# Nanobody variants against an archaeal polymerase beta nucleotidyltransferase domain-containing protein

Target sequence: MIKKDLMQKIGQIVGSYPEVLAAYVFGSFLEKDDFRDIDVALLLSGNPTSYQAVKLAMHIGSDLDLKLHIGRDFDVRILNNAHPEFQYEVVKTGVAVYSRSDRDRFDWEAEVISTYLDLKEMYDYYDREYLARA

Starting nanobody (VHH, numbered sequentially along the chain): EVQLQESGGGLVQAGGSLRLSCAASGRTFSINAMGWFRQAPGKEREFVAEIPVYGGPTYYADSVKGRFTISRDNAKNTVYLQMNSLKPEDTAVYYCAAFAQGRGAKIYWGQGTQVTVSS

Predicted structure:
Amino acid sequence: MIKKDLMQKIGQIVGSYPEVLAAYVFGSFLEKDDFRDIDVALLLSGNPTSYQAVKLAMHIGSDLDLKLHIGRDFDVRILNNAHPEFQYEVVKTGVAVYSRSDRDRFDWEAEVISTYLDLKEMYDYYDREYLARA
Amino acid sequence: EVQLQESGGGLVQAGGSLRLSCAASGRTFSINAMGWFRQAPGKEREFVAEIPVYGGPTYYADSVKGRFTISRDNAKNTVYLQMNSLKPEDTAVYYCAAFAQGRGAKIYWGQGTQVTVSS
């Protein structure tokens, strides 16, 4: 199965879940022909608790394994309330394979980028202040 | 591997306070959201509170909102549950949980600590 076809099938499966607003494939799957794992990141509707998020990640990962049978493990993660650096990595380097609303997804991506850049500027400020004191 | 150890349970009168602690292994604390659950005799384990991996918004069950506060101390790899205005219906075994995502996503549980609230 070629990568493009596999990504379309991943999008179809995860998009069948009403909780899923968007899904991304990221990591070595995009960069290597001999990838070991397929990294999938999900954006969920509502304000899921971390408990709800992990339970859904477990379920969808199992569903992908069951339906696709490609001899590779699926590493499913939830973007809601994840570390801003991880969210930014997925937005900048990943490929969206499912989007319920492109407008809502782009709005969310903009917020992720804004949040990450604000945090980066804060850390860069502290680094300059530390060096200026030395 | 994830290891969680609760402490701070005990017997307290209604209206009193207790603070539960959960010590976690280093990588578990820094990469996972953490939470508290409880289980009363004859009931299913229920969600109490959680705190995100990076210290964002906390979440609480409706039954404990305004009375319980979850917090974390990253230097000590410890999650706390401050329980105020305790009621007899808060009597339960309280479990610490870590919510691990990714390959082999799993919920890790501590051994539990008993909280008993007398009238």

All structures, and all effects of mutations on binding, were computed rather than measured.

Variant 1. A33V and F99R were predicted to diminish binding sharply relative to the starting nanobody, the first reference. In CDR3, F99 had packed against target S50, Y51 and V54, while A33 in CDR1 only grazed target S50. The variant could not be placed reliably. A charged arginine may have suited this largely nonpolar helix surface poorly.

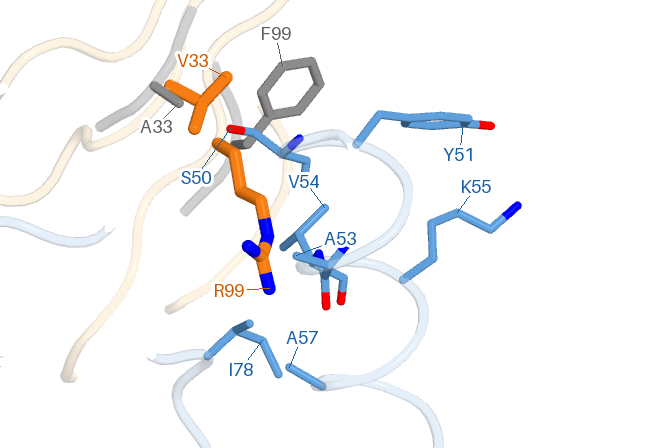
F99R and A33V on the reference pose near target S50, Y51 and V54, with old side chains gray, new ones orange and target residues blue. Throughout, dashed lines are the polar contacts of just the one model drawn; the description keeps to bonds found in a majority of the models.

Variant 2. F99N, A100W and Q101W gave a large predicted loss, with no dependable binding orientation. Besides removing the F99 ring, they replaced Q101, which had packed on target V54 and I78 and hydrogen-bonded to the I78 backbone. A100 had only brushed target V54, and adjacent tryptophans may have crowded the loop.

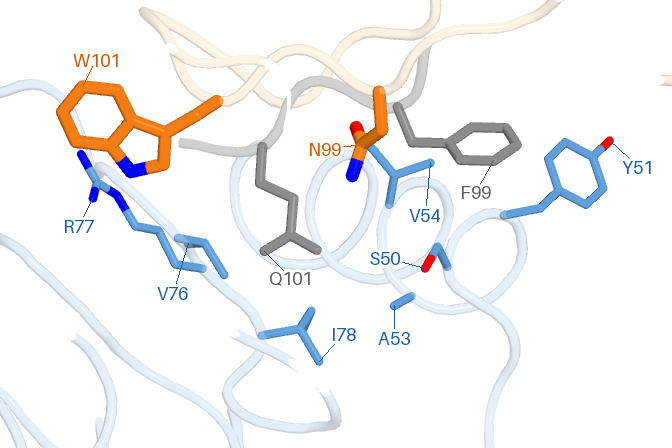
Q101W and F99N, overlaid on the reference pose, near target S50, Y51, V54 and I78.

Variant 3. K106P with I107S was predicted to diminish binding greatly, and the model of the complex was unreliable. K106 had made only glancing contact with target V54 and M58, but I107 had rested on target Y51, V54 and K55. Serine offered little nonpolar surface for that patch, and proline may have distorted CDR3.

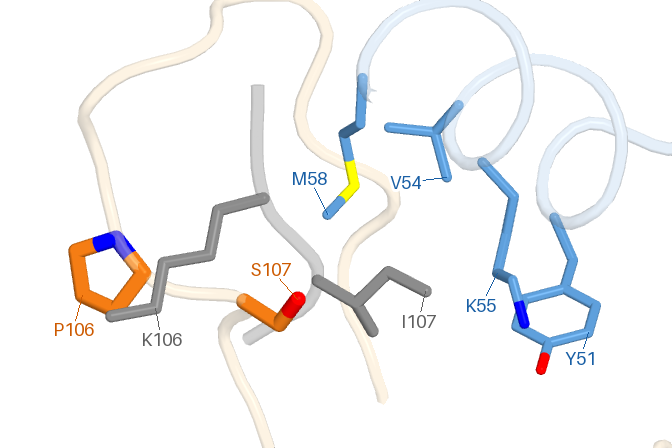
I107S and K106P, superimposed on the reference pose, beside target Y51, V54, K55 and M58.

Variant 4. G102W and I107M left predicted binding about the same, so the reference stood. M107 kept the isoleucine's contacts and also reached target M58, suggesting that a flexible nonpolar chain could serve here. W102 only skimmed target R77 and lacked the glycine's backbone hydrogen bond to target V76. Nearby gains and losses may have canceled: A105 picked up target V54 and A57, while R103 lost packing on target D73.

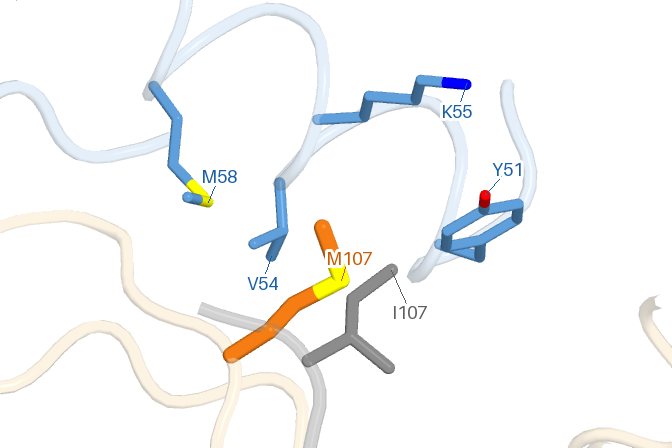
I107M with target Y51, V54, K55 and M58.

Variant 5. A large predicted loss followed from A33Y and K106S, with no trustworthy model of the complex. A33 had scarcely met target S50, and K106 had scarcely met target V54 and M58, so lost contacts did not explain the result. Tyrosine may have been hard to accommodate, but it was not tested alone.

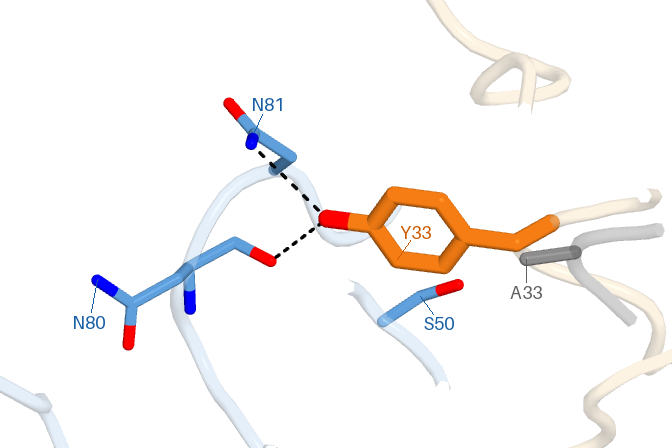
A33Y near target S50, N80 and N81.

Variant 6. Y54W, G55N and A105L were predicted to boost binding, and all were carried into a new reference. In CDR2, Y54 had packed on target H83 and P84, whereas W54 lay against A82 and H83. N55 lightly touched target N81, where glycine had no steady contact. A105 had reached only target M58, but leucine also covered V54, A57 and I78. Filling this nonpolar patch plausibly helped, although no single mutation could be credited.

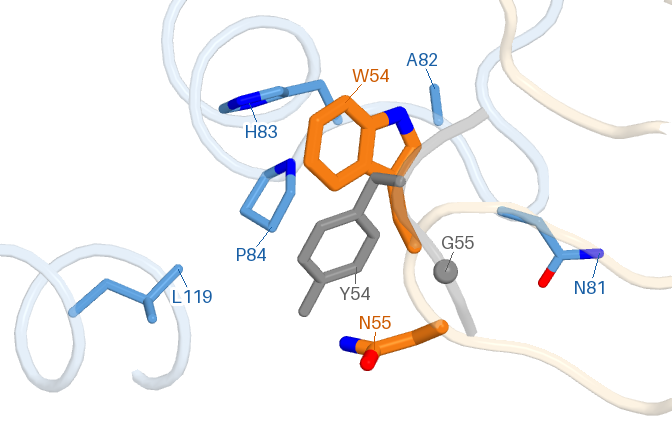
Y54W and G55N beside target N81, A82, H83 and P84.

Variant 7. A33Q and Y59M brought a further predicted gain and were adopted into the reference. Q33 hydrogen-bonded to the backbone of target N81, as W54 now did too, whereas alanine had only grazed target S50. In CDR2, M59 kept the tyrosine's packing on target N47, P48 and T49 but lost its hydrogen bonds to the N47 and P48 backbone. Covering this loop therefore seemed to matter more than bonding to it.

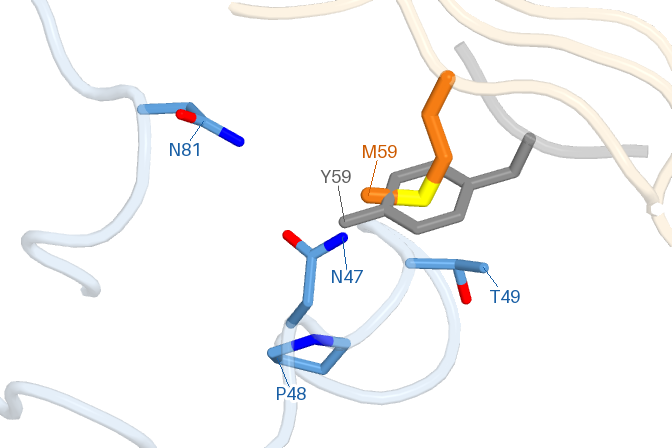
Y59M against target N47, P48 and T49.

Variant 8. Q33R and G104K were predicted to diminish binding severely, leaving the nanobody's placement uncertain. Q33 had supplied a hydrogen bond to the target N81 backbone, and G104 had just touched target D75. Arginine may have fitted poorly at 33, or CDR3 may have needed glycine's flexibility, despite the acidic residue near the new lysine.

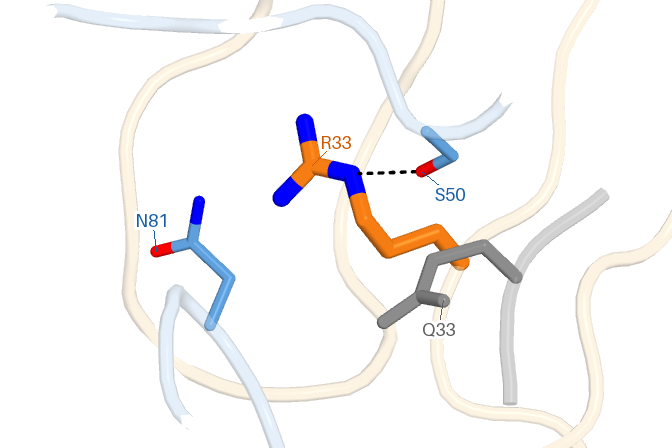
Q33R near target S50 and N81.

Variant 9. F99I, G104R and I107F produced a large predicted loss. I99 kept target S50 but traded Y51 for V54, while F107 kept target Y51 and lost V54. R104 formed a salt bridge with target D73, where glycine had only brushed D75. Elsewhere, Q101 lost packing on target I78, and L105 on target A57. The new charge pair apparently could not offset the altered nonpolar fit.

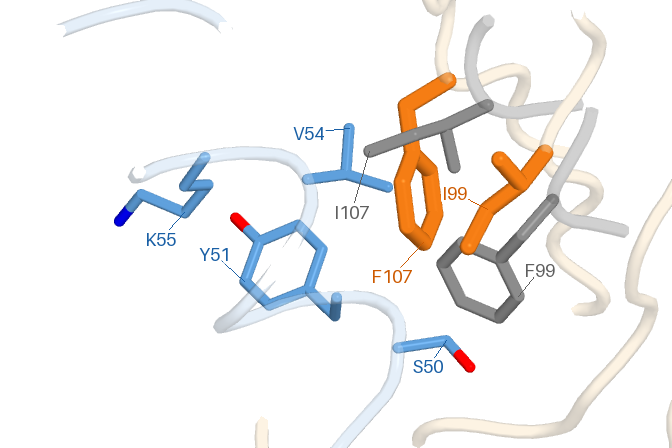
F99I and I107F with target S50, Y51, V54 and K55.

Variant 10. F99M with L105F was predicted to diminish binding steeply, and no convincing complex emerged. F99 had lain against target S50 and Y51, and L105 against target V54, A57 and M58. Both replacements were nonpolar, which suggested that side-chain shape mattered at one or both positions.

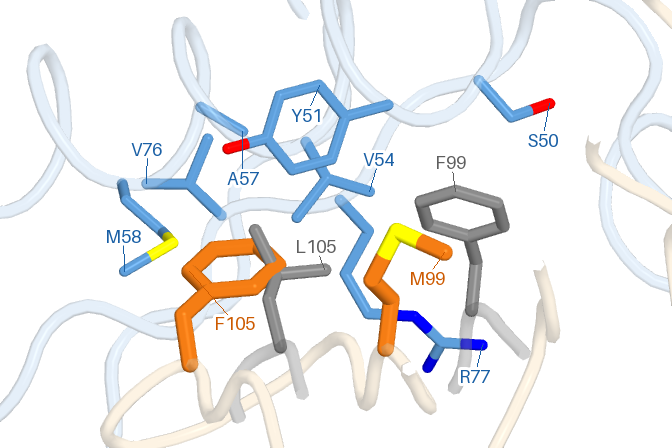
L105F and F99M near target S50, Y51, V54, A57 and M58.

Variant 11. K106R and I107V gave a predicted loss. R106 made no steady contact, but lysine had only grazed target M58. I107 had spanned target Y51 and V54, whereas the shorter valine reached only V54. Losing the tyrosine contact seemed the likelier cause.

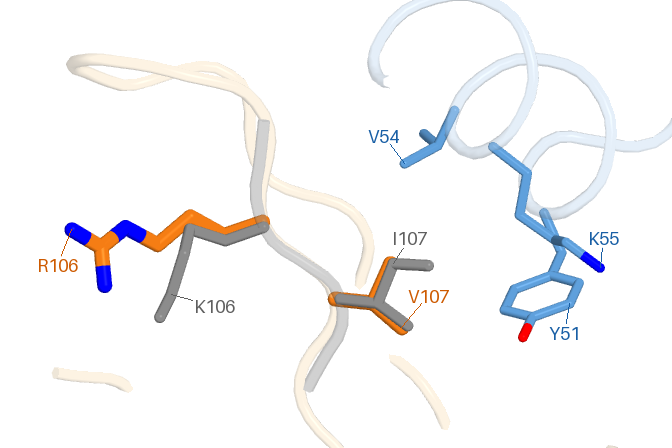
I107V and K106R near target Y51, V54 and K55.

Variant 12. W54F, Q101E and L105A together were predicted to diminish binding greatly. W54 had covered target N81 through P84 and hydrogen-bonded to the N81 backbone, but F54 met only target P84 and L119. Q33 lost its bond to target N81 as well. E101 exchanged the glutamine's packing and hydrogen bonds at target R77 and I78 for a salt bridge with R77. A105 kept target V54 but fell short of A57 and M58. The lost packing probably outweighed the charge pair.

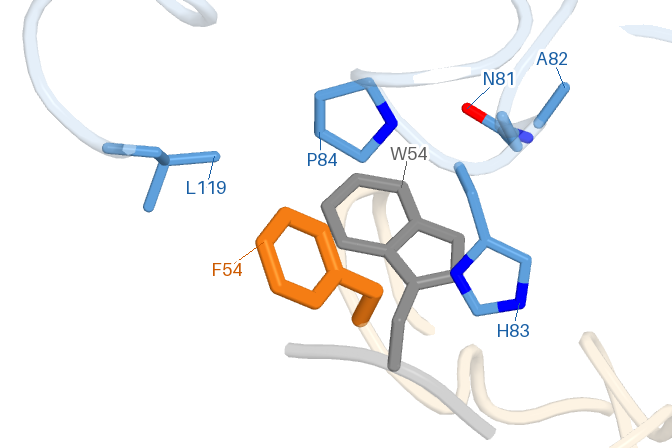
W54F with target N81, A82, H83, P84 and L119.

Variant 13. F99H, L105I and K106S led to a large predicted loss and an unreliable model. Histidine put a more polar ring where F99 had met target S50 and Y51. Isoleucine branches closer to the backbone than leucine, which may have spoiled the fit to target V54, A57 and M58. K106 had little contact to lose.

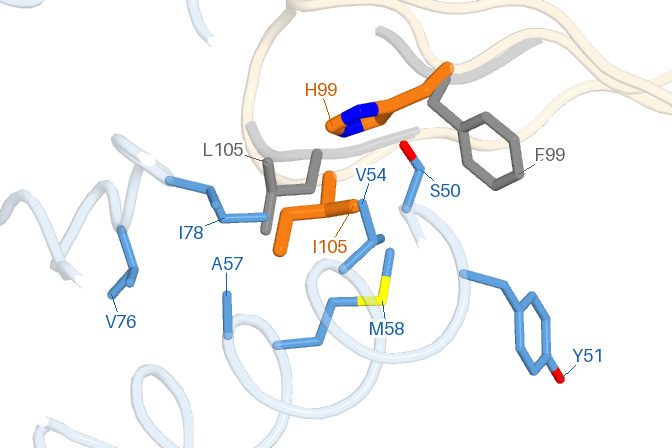
L105I and F99H, laid onto the reference pose, near target S50, Y51, V54, A57 and M58.

Variant 14. Q33A and Q101D were predicted to boost binding, and this variant became the reference. D101 packed against target R77 and formed a salt bridge with it, giving up the glutamine's contacts with target I78. The restored A33 only grazed target S50, and neither it nor W54 hydrogen-bonded to target N81. N32 gained packing on target A82, while L105 lost target A57 and M58. The salt bridge plausibly helped, although it was not isolated, and glutamate had formed one in variant 12 without rescuing that design.

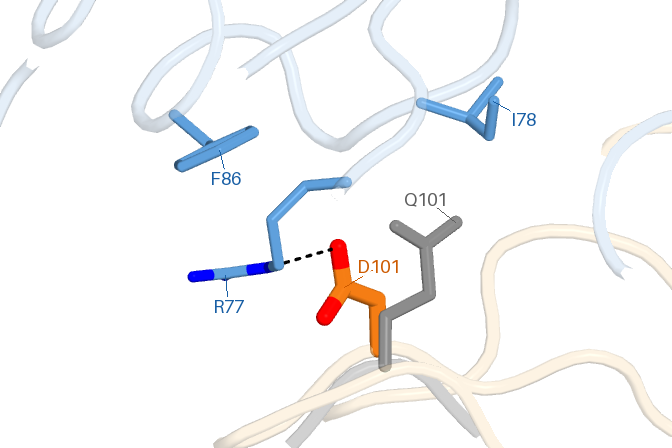
Q101D beside target R77, I78 and F86.

Variant 15. M59K and I107T resulted in a predicted loss. K59 preserved the methionine's packing on target N47, P48 and T49 and added a hydrogen bond to N47. I107 had packed on target Y51 and V54, but the smaller, more polar threonine only skimmed V54. As with valine, poorer coverage of the helix was the more apparent cause.

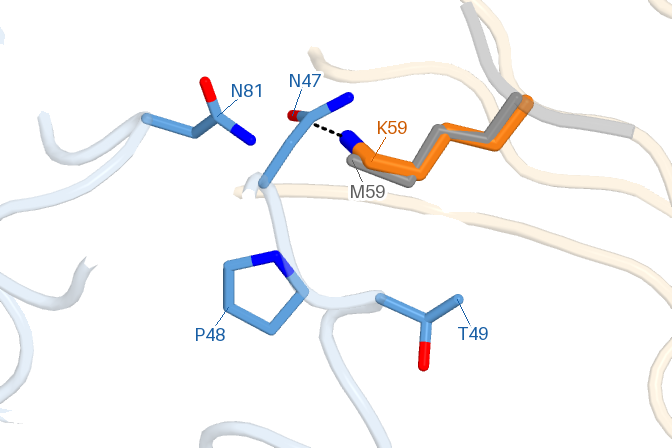
M59K against target N47, P48 and T49.

Variant 16. N32R, A33S and W54L were predicted to diminish binding sharply, and the nanobody could not be positioned with confidence. N32 had packed on target N81 and A82 and hydrogen-bonded to the H83 backbone, while W54 had covered target A82, H83 and P84. A33 had only brushed target S50. Replacing both the short amide and the broad ring probably undermined the hold on this region.

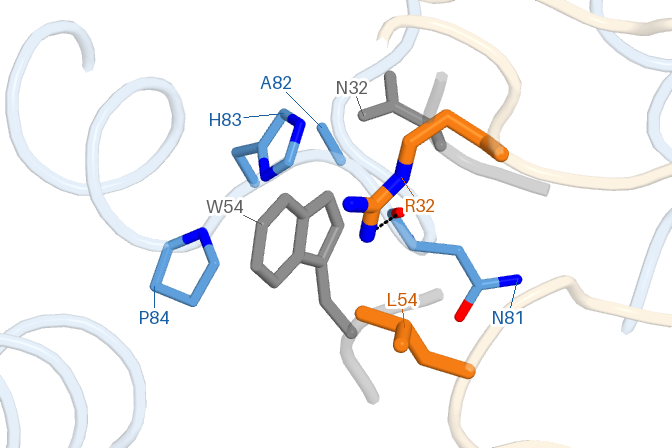
N32R and W54L near target N81, A82, H83 and P84.

Variant 17. E50D and I107L gave a large predicted loss. In CDR2, E50 had hydrogen-bonded to both the side chain and backbone of target S50. D50 lost the side-chain bond but packed on target T49 and S50 and bonded to the S50 and Y51 backbone. L107 kept target Y51 and lost V54. N32, M59 and W109 lost packing on target A82, P48 and Y51, respectively, while R103 gained a salt bridge with target D37. The shorter acid may have shifted the interface, but these mixed changes did not clearly explain so large a loss.

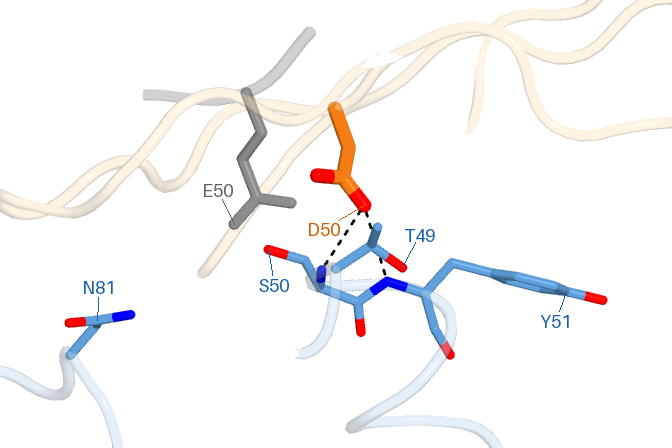
E50D with target T49, S50, Y51 and N81.

Variant 14 was the best design overall, carrying Y54W, G55N, Y59M, Q101D and A105L. Its interface was modeled with confidence and represented a large predicted gain over the start.

Final sequence: EVQLQESGGGLVQAGGSLRLSCAASGRTFSINAMGWFRQAPGKEREFVAEIPVWNGPTMYADSVKGRFTISRDNAKNTVYLQMNSLKPEDTAVYYCAAFADGRGLKIYWGQGTQVTVSS

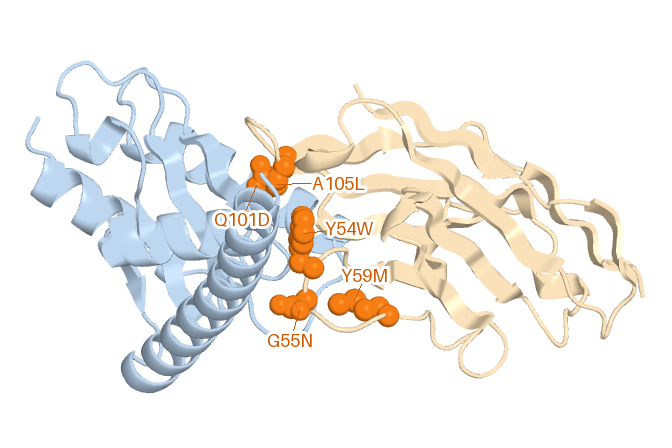
The final complex, with the target pale blue, the nanobody pale orange and the side chains that differ from the start as orange spheres.

The predictions favored a binder that covered target S50, Y51 and V54 with well-fitted nonpolar side chains. Target Y51 was met by F99 and I107 along with framework F37 and W109, and target V54 by L105 and I107. Every variant replacing F99 had a large predicted loss, though each carried other mutations. At 107, isoleucine or methionine spanned both target Y51 and V54, whereas valine, threonine, leucine and phenylalanine did not. Leucine was the preferred shape at 105.

Around this core, the predictions favored glutamate at 50 to hydrogen-bond with target S50, and methionine at 59 to cover target N47 through T49, with framework F47 also on T49. Target N81 through P84 suited asparagine at 32 and tryptophan at 54, supported by P52. Target R77 paired with aspartate at 101 and the backbone of G102.

The predictions argued against polar or charged replacements for F99, shorter side chains at 107, smaller ones at 54 and basic residues in place of G104. Added salt bridges and hydrogen bonds did not rescue variants that also gave up packing on the target's Y51 and V54 helix.